# Binding a Bacterial Chaperone: An Antibody Fv on CsaA

The target is the protein secretion chaperonin CsaA, from Bacteria.

Target sequence: MIKQISEYSSFTVLDIRVGEIVKVEDATTKKPTYRMTVDFGPEIGTKISCGAYRNYKPEELIGKQIIGVVNFAAKKMGPEISEVLILGVPNSAGETIYLTPQTKVDLGVQVF

Starting antibody Fv, heavy chain (HC) and light chain (LC), each numbered sequentially along its own chain: VH: EVQLVESGGGLVQPGGSLRLSCAASGFTFSKDSMSWVRQAPGKGLEWVSVILTKGSAFYADSVKGRFTISRHNSKNTLYLQMNSLRAEDTAVYYCARYRNQIFVWGQGTTVTVSS VL: DIVMTQSPSFLSASVGDRVTITCRASQGINSYLAWYQQKPGKAPKLLIYAASSLQSGVPSRFSGSGSGTEFTLTISSLQPEDFATYYCQQYLYLEWMTFGQGTKLEIK

Folding the sequences together gives this model.
Amino acid sequence: MIKQISEYSSFTVLDIRVGEIVKVEDATTKKPTYRMTVDFGPEIGTKISCGAYRNYKPEELIGKQIIGVVNFAAKKMGPEISEVLILGVPNSAGETIYLTPQTKVDLGVQVF
Amino acid sequence: EVQLVESGGGLVQPGGSLRLSCAASGFTFSKDSMSWVRQAPGKGLEWVSVILTKGSAFYADSVKGRFTISRHNSKNTLYLQMNSLRAEDTAVYYCARYRNQIFVWGQGTTVTVSS
Amino acid sequence: DIVMTQSPSFLSASVGDRVTITCRASQGINSYLAWYQQKPGKAPKLLIYAASSLQSGVPSRFSGSGSGTEFTLTISSLQPEDFATYYCQQYLYLEWMTFGQGTKLEIK
Repeated sequence: MIKQISEYSSFTVLDIRVGEIVKVEDATTKKPTYRMTVDFGPEIGTKISCGAYRNYKPEELIGKQIIGVVNFAAKKMGPEISEVLILGVPNSAGETIYLTPQTKVDLGVQVF
Repeated sequence: EVQLVESGGGLVQPGGSLRLSCAASGFTFSKDSMSWVRQAPGKGLEWVSVILTKGSAFYADSVKGRFTISRHNSKNTLYLQMNSLRAEDTAVYYCARYRNQIFVWGQGTTVTVSS
Repeated sequence: DIVMTQSPSFLSASVGDRVTITCRASQGINSYLAWYQQKPGKAPKLLIYAASSLQSGVPSRFSGSGSGTEFTLTISSLQPEDFATYYCQQYLYLEWMTFGQGTKLEIK
């Protein structure tokens, strides 16, 4: 189902950047998620994201570029704080597949 | 035709164990996520567990630590090992297969936990 | 957990009526919502997936709408075989799937 027509300004208020996963740890969340440390370059720095992504092994995630929304309020998830939403889509099995630029780009570049 | 046939239900005392099986056919079992969903008598549907294509498993809080979902891809079979059973685990247990936003359900198998 | 709240929990209607059942999610789920019909002693039957897509073999009098947090199942002209219990289910993340509490639809 197609969402209703929206204003372009609704898109531009989101700060959406390319980052790189530099660390993956088990999170201390109620559900078994990863605690991912993501480098968004020198202007933004590193951010923490907590997400399931258990369809990936940590070594498959480390070094990969992702697309994240960096300007939502931090979300408390038990003792963890998640600071960035990593964008993903489901595959046919319903597993979350992260979004990435087709070729590597500089960290912190803004999505448009 | 996709088919899911659950088995292994029965009567068991509180604290006991039971293993449910779900025989799958009509699709490539190894490429799909599989779930268990239960329904207590007169009650609504409750998700119990899911196992992803590479074996990662997730559980509802009500069963975490007591139930174990597993899959044997070469046998096209999904399992639910249920330990430390409680009266509130009494339900019809359905096997469900997810593909492309569609869940296909089995007929269910009944588990009764009574003292 | 994403809590799914159906309204009403119970509905009495006559054959030929237009019936609307709503489902509200406690947080955004995009369009990852399904509607099921269940008759006593039977497994749930999928009616609608992806909030508005009609499952094969389901009569066109059934329709779904909504996205985000508010969703509606509509039966445009109620038939005798439509008296059943209806459930919504969110599946945004398979790790955290939840169902609405159900809506029982009975003949008036």

Every structure and every change in binding described here was computed, read from a prediction model's judgement of each variant's interface, and none was measured.

## CDR-H2 and CDR-L3

The first mutant carried HC S56F, in CDR-H2. In the starting design, which served as the first baseline, the S56 side chain hydrogen-bonded to the backbone of target R54. Computationally, the binder carrying S56F bound comparably to the baseline, which stayed as it was. F56 gave up the hydrogen bond and lay against target N55 and K57 instead. A polar contact was probably exchanged for a broader nonpolar one, with little net effect.

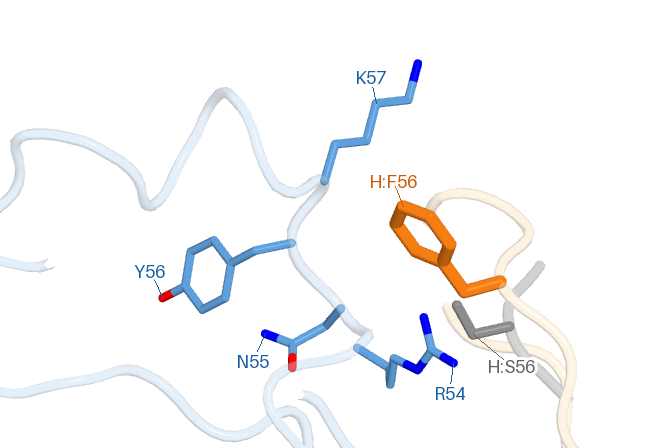
HC S56F, with the old side chain in gray, the new one in orange and target residues R54, N55, Y56 and K57 in blue. Only one of the repeated predictions is pictured each time, with dashes for its possible hydrogen bonds; the text follows the consensus of the predictions, so the two can differ.

The next mutant tested HC L52Y, also in CDR-H2. L52 touched target N55 and E95. The substitution appeared, in the model, inconsequential for binding, and the baseline was kept. Y52 held on to target E95 but left N55. Around it, HC S33 gained contact with target A93 and LC Y93 with target A52, while HC T53 lost its packing against target E95. These small gains and losses may have offset one another.

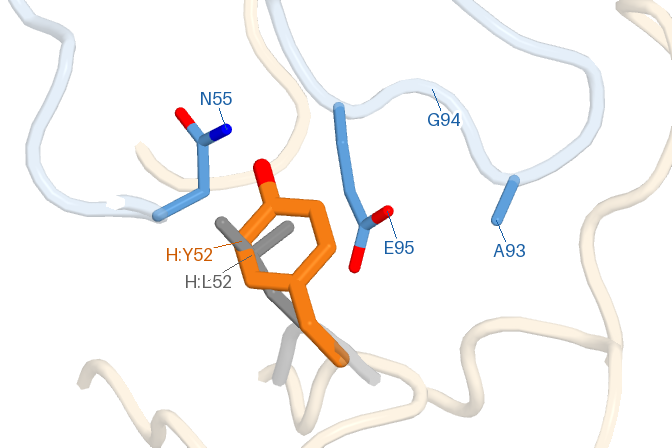
HC L52Y, shown with target residues N55, A93, G94 and E95.

Attention then moved to CDR-L3 and LC L94I. L94 sat against target G94. Where L94I was made, the binder's predicted affinity climbed, and this mutant became the new baseline. I94 touched the same glycine, and no other contact was seen to change. Leucine and isoleucine are isomers, equally greasy and differing only in where the side chain branches, so the contacts do not explain the gain.

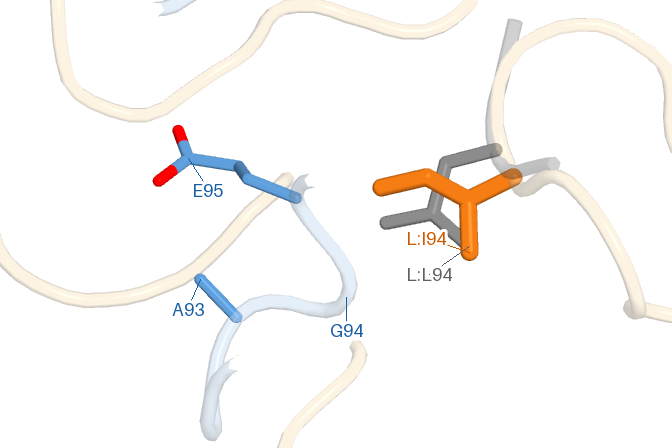
LC L94I, shown with target residues A93, G94 and E95.

## The middle of CDR-H2, and CDR-L1

HC F58R replaced an aromatic residue in CDR-H2. F58 packed against target P32, A52 and R54. Variant F58R: predicted affinity, a large loss, so the baseline was unchanged. R58 still reached target P32 and R54 but lost A52, and it put a positive charge close to the positive charge of R54. Contacts also disappeared elsewhere: HC S56 with target R54, LC N30 with K3 and LC E95 with A52. Repulsion between like charges is the likeliest reason.

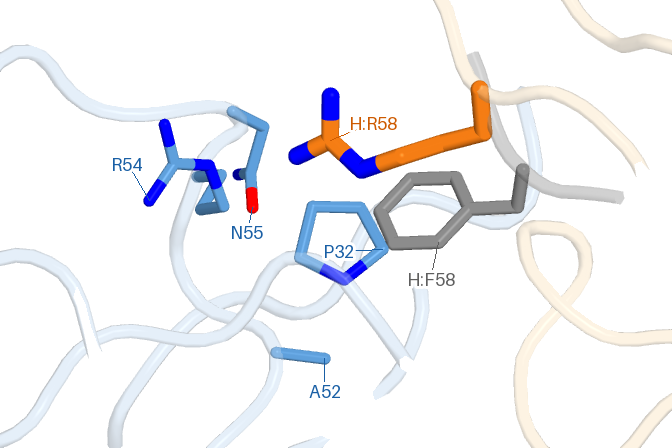
HC F58R, shown with target residues P32, A52, R54 and N55.

HC L52R came next, at a position already seen with tyrosine. In this baseline L52 rested on target E95. Affinity after L52R was predicted to stand far below that of the baseline, which was retained. The model could not place the arginine with any confidence, so there are no new contacts to interpret. An arginine might have been expected to pair with the acidic E95. Instead, a long charged side chain seems a poor substitute for a greasy one here.

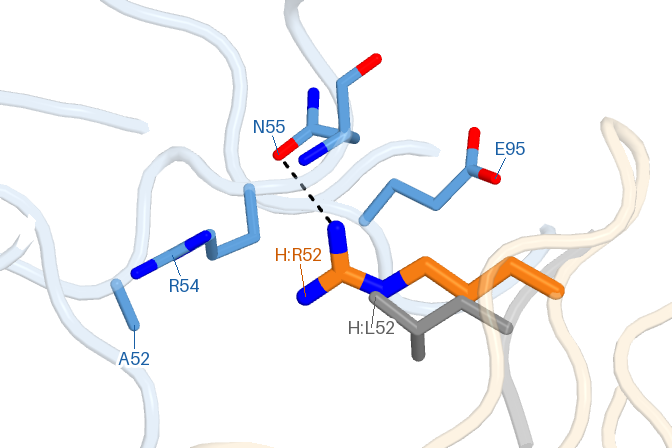
HC L52R, shown with target residues A52, R54, N55 and E95.

The following mutant combined two substitutions, HC F58W in CDR-H2 and LC Y32T in CDR-L1. F58 touched target P32, A52 and R54, while Y32 lay against target P90. Once this double variant was considered, binding to the target was expected to decrease relative to the baseline, and neither change was carried forward. W58 kept all three of phenylalanine's contacts, whereas T32, much smaller and without a ring, had no steady contact with the target. That points toward the LC change, but the two were never separated, so the blame cannot be assigned.

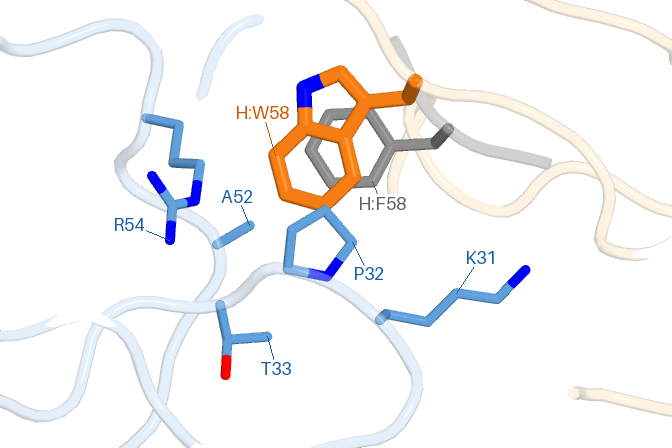
HC F58W, shown with target residues K31, P32, T33, A52 and R54.

## CDR-H3 and the light-chain loops

LC W96E changed a large aromatic residue in CDR-L3. W96 spread across target K31, T33 and A52. Computationally, the binder carrying W96E bound unfavorably compared with the baseline, which stood. E96 only grazed target K31 and lost the other two residues. The lost contact may have cost more than the attraction between an acid and a lysine returned, though this remains a tentative reading.

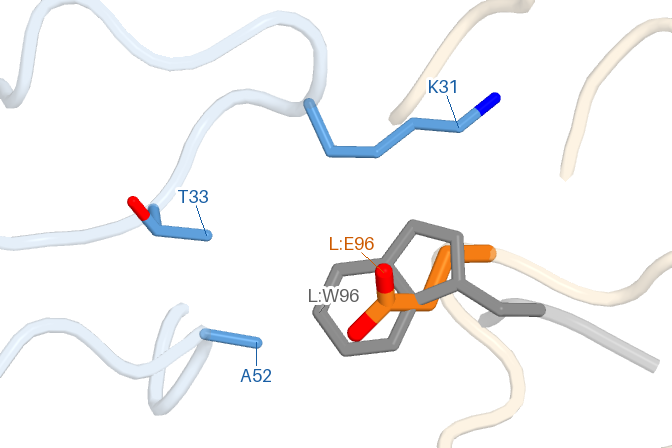
LC W96E, shown with target residues K31, T33 and A52.

HC N100D was a change of similar size in CDR-H3. N100 packed on target S92 and made a hydrogen bond with it, backbone to backbone. The substitution appeared inconsequential for predicted binding, and the baseline was kept. D100 preserved both interactions and added another hydrogen bond to S92. The backbone pairing does not depend on the side chain, which may be why the swap mattered so little.

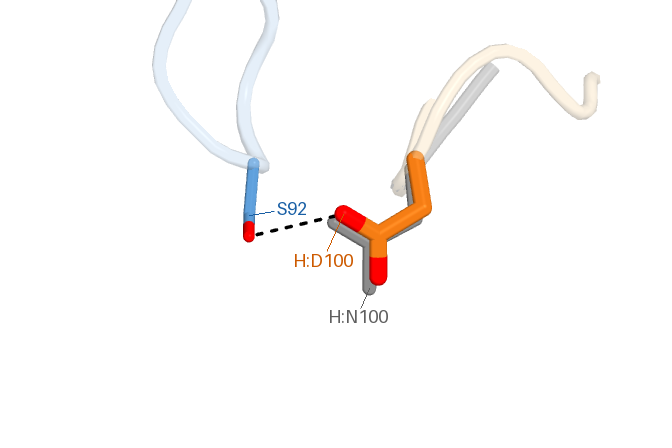
HC N100D, shown with target residue S92.

LC N30W placed a bulky ring in CDR-L1, where N30 had hydrogen-bonded to target K3. Where N30W was made, the binder's predicted affinity slipped, and the baseline remained. W30 made only fleeting contact with K3, and the hydrogen bond was gone. HC S33 picked up packing against target A93, evidently not enough to compensate. A large, mostly nonpolar side chain is probably a weak partner for a lysine that had a polar one.

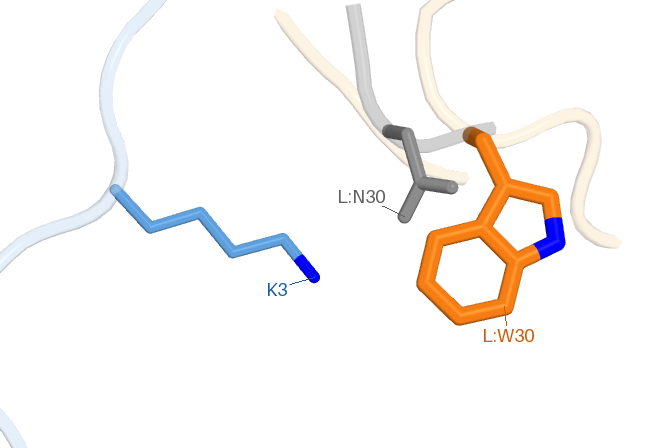
LC N30W, shown with target residue K3.

Another double mutant paired HC S33G, in CDR-H1, with LC S52D, in CDR-L2. The S33 side chain hydrogen-bonded to the backbone of target A93, while S52 lightly brushed target M1. Variant S33G with S52D: predicted affinity, a loss, and the baseline was unchanged. G33, having no side chain, could not make the hydrogen bond and was left with a faint contact to A93. D52, by contrast, packed more fully on M1. The lost hydrogen bond is a reasonable suspect, but the pair was not tested apart.

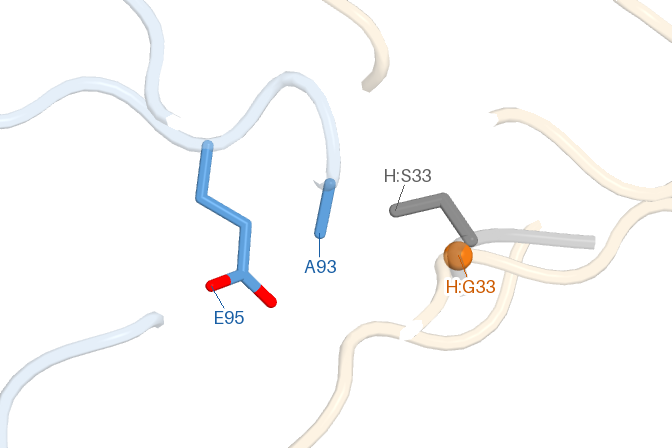
HC S33G, shown with target residues A93 and E95.

The same CDR-L2 position appeared again in a mutant with LC S52E and, in CDR-L3, LC Y93Q. S52 made slight contact with target M1, and Y93 made slight contact with target L85 and T96. Affinity after the two substitutions was predicted to stand level with that of the baseline, so the baseline was retained. E52 packed on M1, while Q93 kept only its faint touch on T96. Either both changes were nearly neutral or one offset the other, and the result cannot say which.

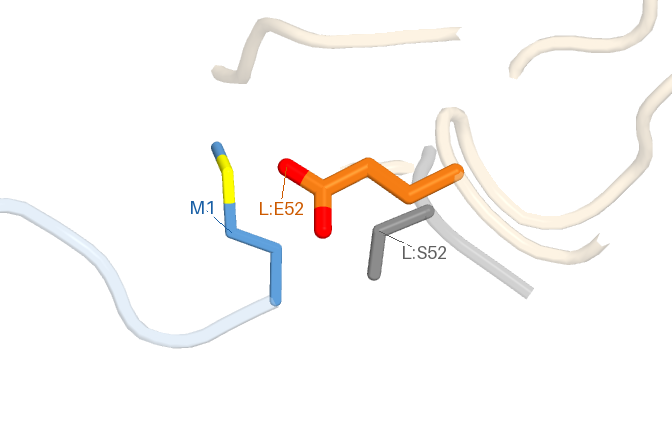
LC S52E, shown with target residue M1.

LC Y93I then changed CDR-L3 on its own. The starting point was the same Y93, with its light contacts to target L85 and T96. Once the Y93I variant was considered, binding was expected to decrease relative to the baseline, which was kept. I93 lost L85 and barely met T96. Q93 had shown the same faint contact in a mutant predicted to match the baseline, so the contacts do not account for this loss.

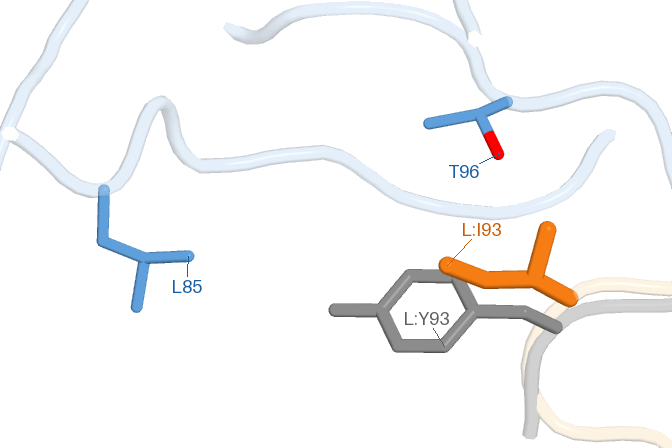
LC Y93I, shown with target residues L85 and T96.

## Both heavy-chain flanks and CDR-L3

HC S56F was then made a second time, now on the baseline containing LC I94. Here the S56 side chain hydrogen-bonded to the backbone of target R54 and also packed on that residue. Computationally, the binder carrying S56F bound favorably compared with the baseline, and it became the new baseline. F56 now packed on target P32 and R54, rather than on N55 and K57 as before, and HC L52 gained contact with R54. A nonpolar ring against proline probably helps. Why the ring settled differently this time is not clear from the contacts.

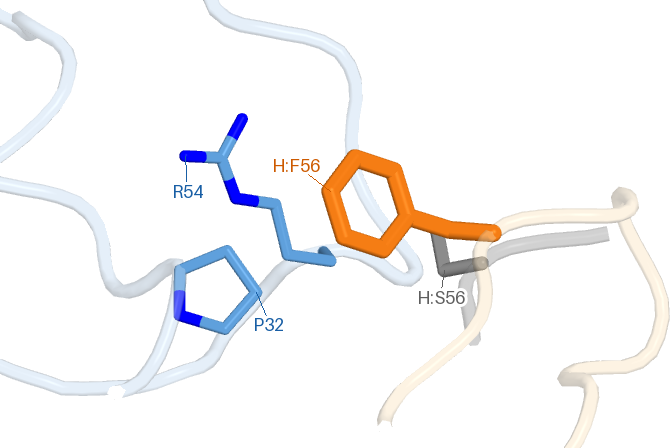
HC S56F, shown with target residues P32 and R54.

HC R99H altered CDR-H3, where R99 came only slightly into contact with target S92. The substitution appeared inconsequential for binding, as modelled, and the baseline did not change. H99 met S92 just as faintly, while HC S33 gained packing on target A93. A side chain with so little contact probably has little to lose.

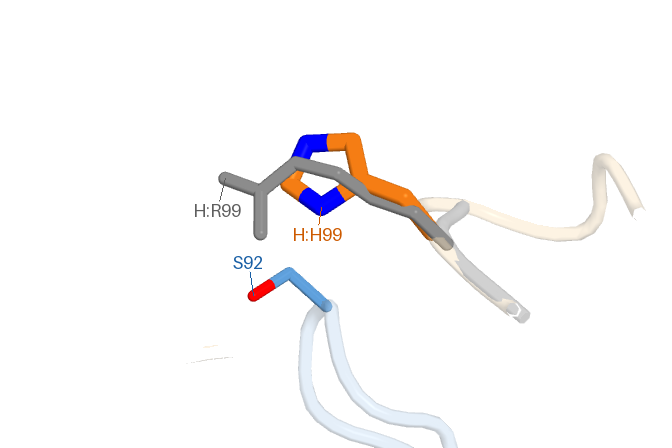
HC R99H, shown with target residue S92.

HC L52K returned to the centre of CDR-H2. In the current baseline L52 packed on target R54, N55 and E95. Where L52K was made, the binder's predicted affinity slipped a long way, and the baseline stood. K52 kept E95 but lost R54 and N55. As with arginine at this position, the nearby acid did not rescue a charged side chain, and the loss of nonpolar packing is the likely cost.

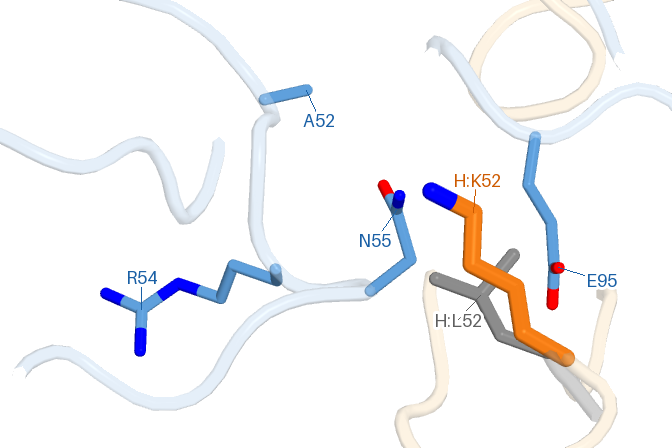
HC L52K, shown with target residues A52, R54, N55 and E95.

HC D32S removed a negative charge from CDR-H1. D32 made only marginal contact with target A93. Variant D32S: predicted affinity, parity, so the baseline was kept. S32 touched A93 just as lightly, and the charge seems to have had no important partner on the target.

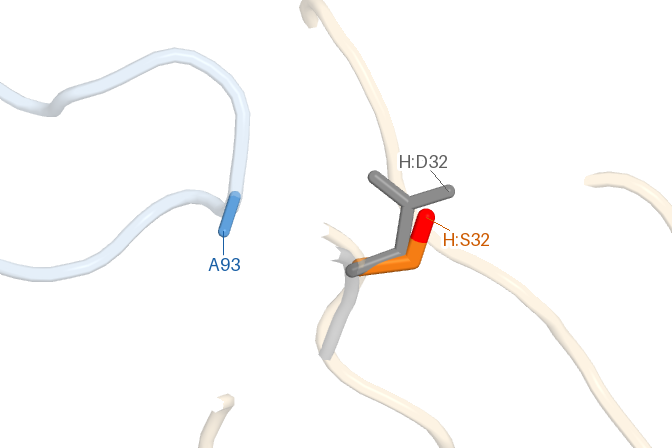
HC D32S, shown with target residue A93.

The next mutant joined HC K54G, in CDR-H2, with LC W96D, in CDR-L3. K54 formed a salt bridge with target E60, and W96 again covered target K31, T33 and A52. Affinity after the pair was predicted to stand above that of the baseline, and both substitutions were adopted. G54 lost the salt bridge and merely skimmed target E95. D96 gave up T33 and A52 but packed on K31, where opposite charges may help. Since W96E alone had been predicted to weaken binding, the gain could belong to either change or to the two together.

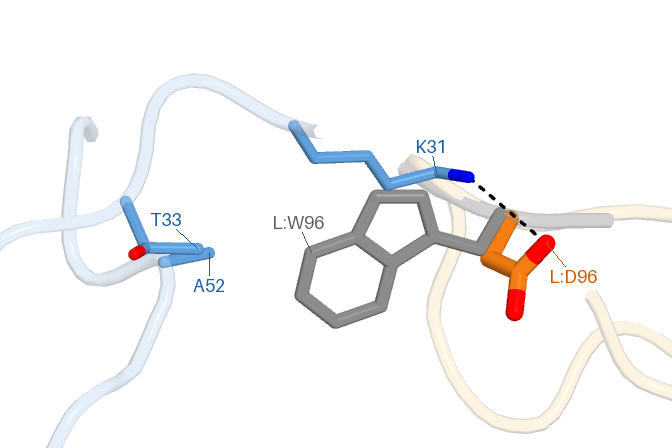
LC W96D, shown with target residues K31, T33 and A52.

That mutant closed the series as the best design overall. It carries HC K54G and S56F with LC L94I and W96D, and its binding is predicted to be far better than that of the starting design.

Final design: VH: EVQLVESGGGLVQPGGSLRLSCAASGFTFSKDSMSWVRQAPGKGLEWVSVILTGGFAFYADSVKGRFTISRHNSKNTLYLQMNSLRAEDTAVYYCARYRNQIFVWGQGTTVTVSS VL: DIVMTQSPSFLSASVGDRVTITCRASQGINSYLAWYQQKPGKAPKLLIYAASSLQSGVPSRFSGSGSGTEFTLTISSLQPEDFATYYCQQYLYIEDMTFGQGTKLEIK

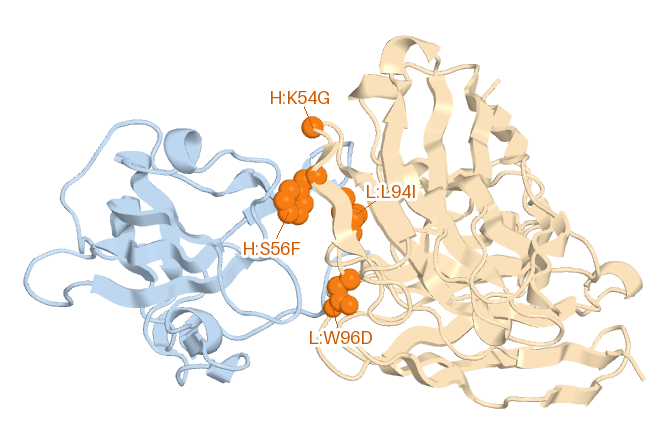
The whole final complex, with the target in pale blue, the binder in pale orange and the side chains that differ from the start as orange spheres.

## What this target wants from a binder

The predictions favor a nonpolar CDR-H2 against target P32, A52, R54, N55 and E95. At HC 52, leucine and tyrosine were predicted to perform alike, while arginine and lysine were both strongly disfavored. At HC 58, phenylalanine is the safe choice and arginine the one to avoid; tryptophan kept the contacts but was tested only alongside another change. At HC 56, phenylalanine was neutral in the starting design and favorable once LC I94 was present, so its value may depend on its surroundings.

Polar contacts matter at the edges. The predictions favor asparagine over tryptophan at LC 30, facing target K3. A serine at HC 33 can hydrogen-bond to the backbone of target A93, and losing it is a plausible but unisolated cost. HC T53, D61 and K64 hold target E95 and K30 in the final model, but were never varied.

In CDR-L3, isoleucine was favored over leucine at LC 94, and tyrosine over isoleucine at LC 93. LC 96 remains open: glutamate alone was unfavorable, while aspartate was favorable in company with HC K54G. HC 32, 99 and 100 tolerated the single changes tried, which makes them reasonable places to adjust other properties.

The broadest caution is that a nearby opposite charge does not guarantee a gain. Positive side chains beside target E95 were predicted to fail at HC 52, where nonpolar packing appears to matter more.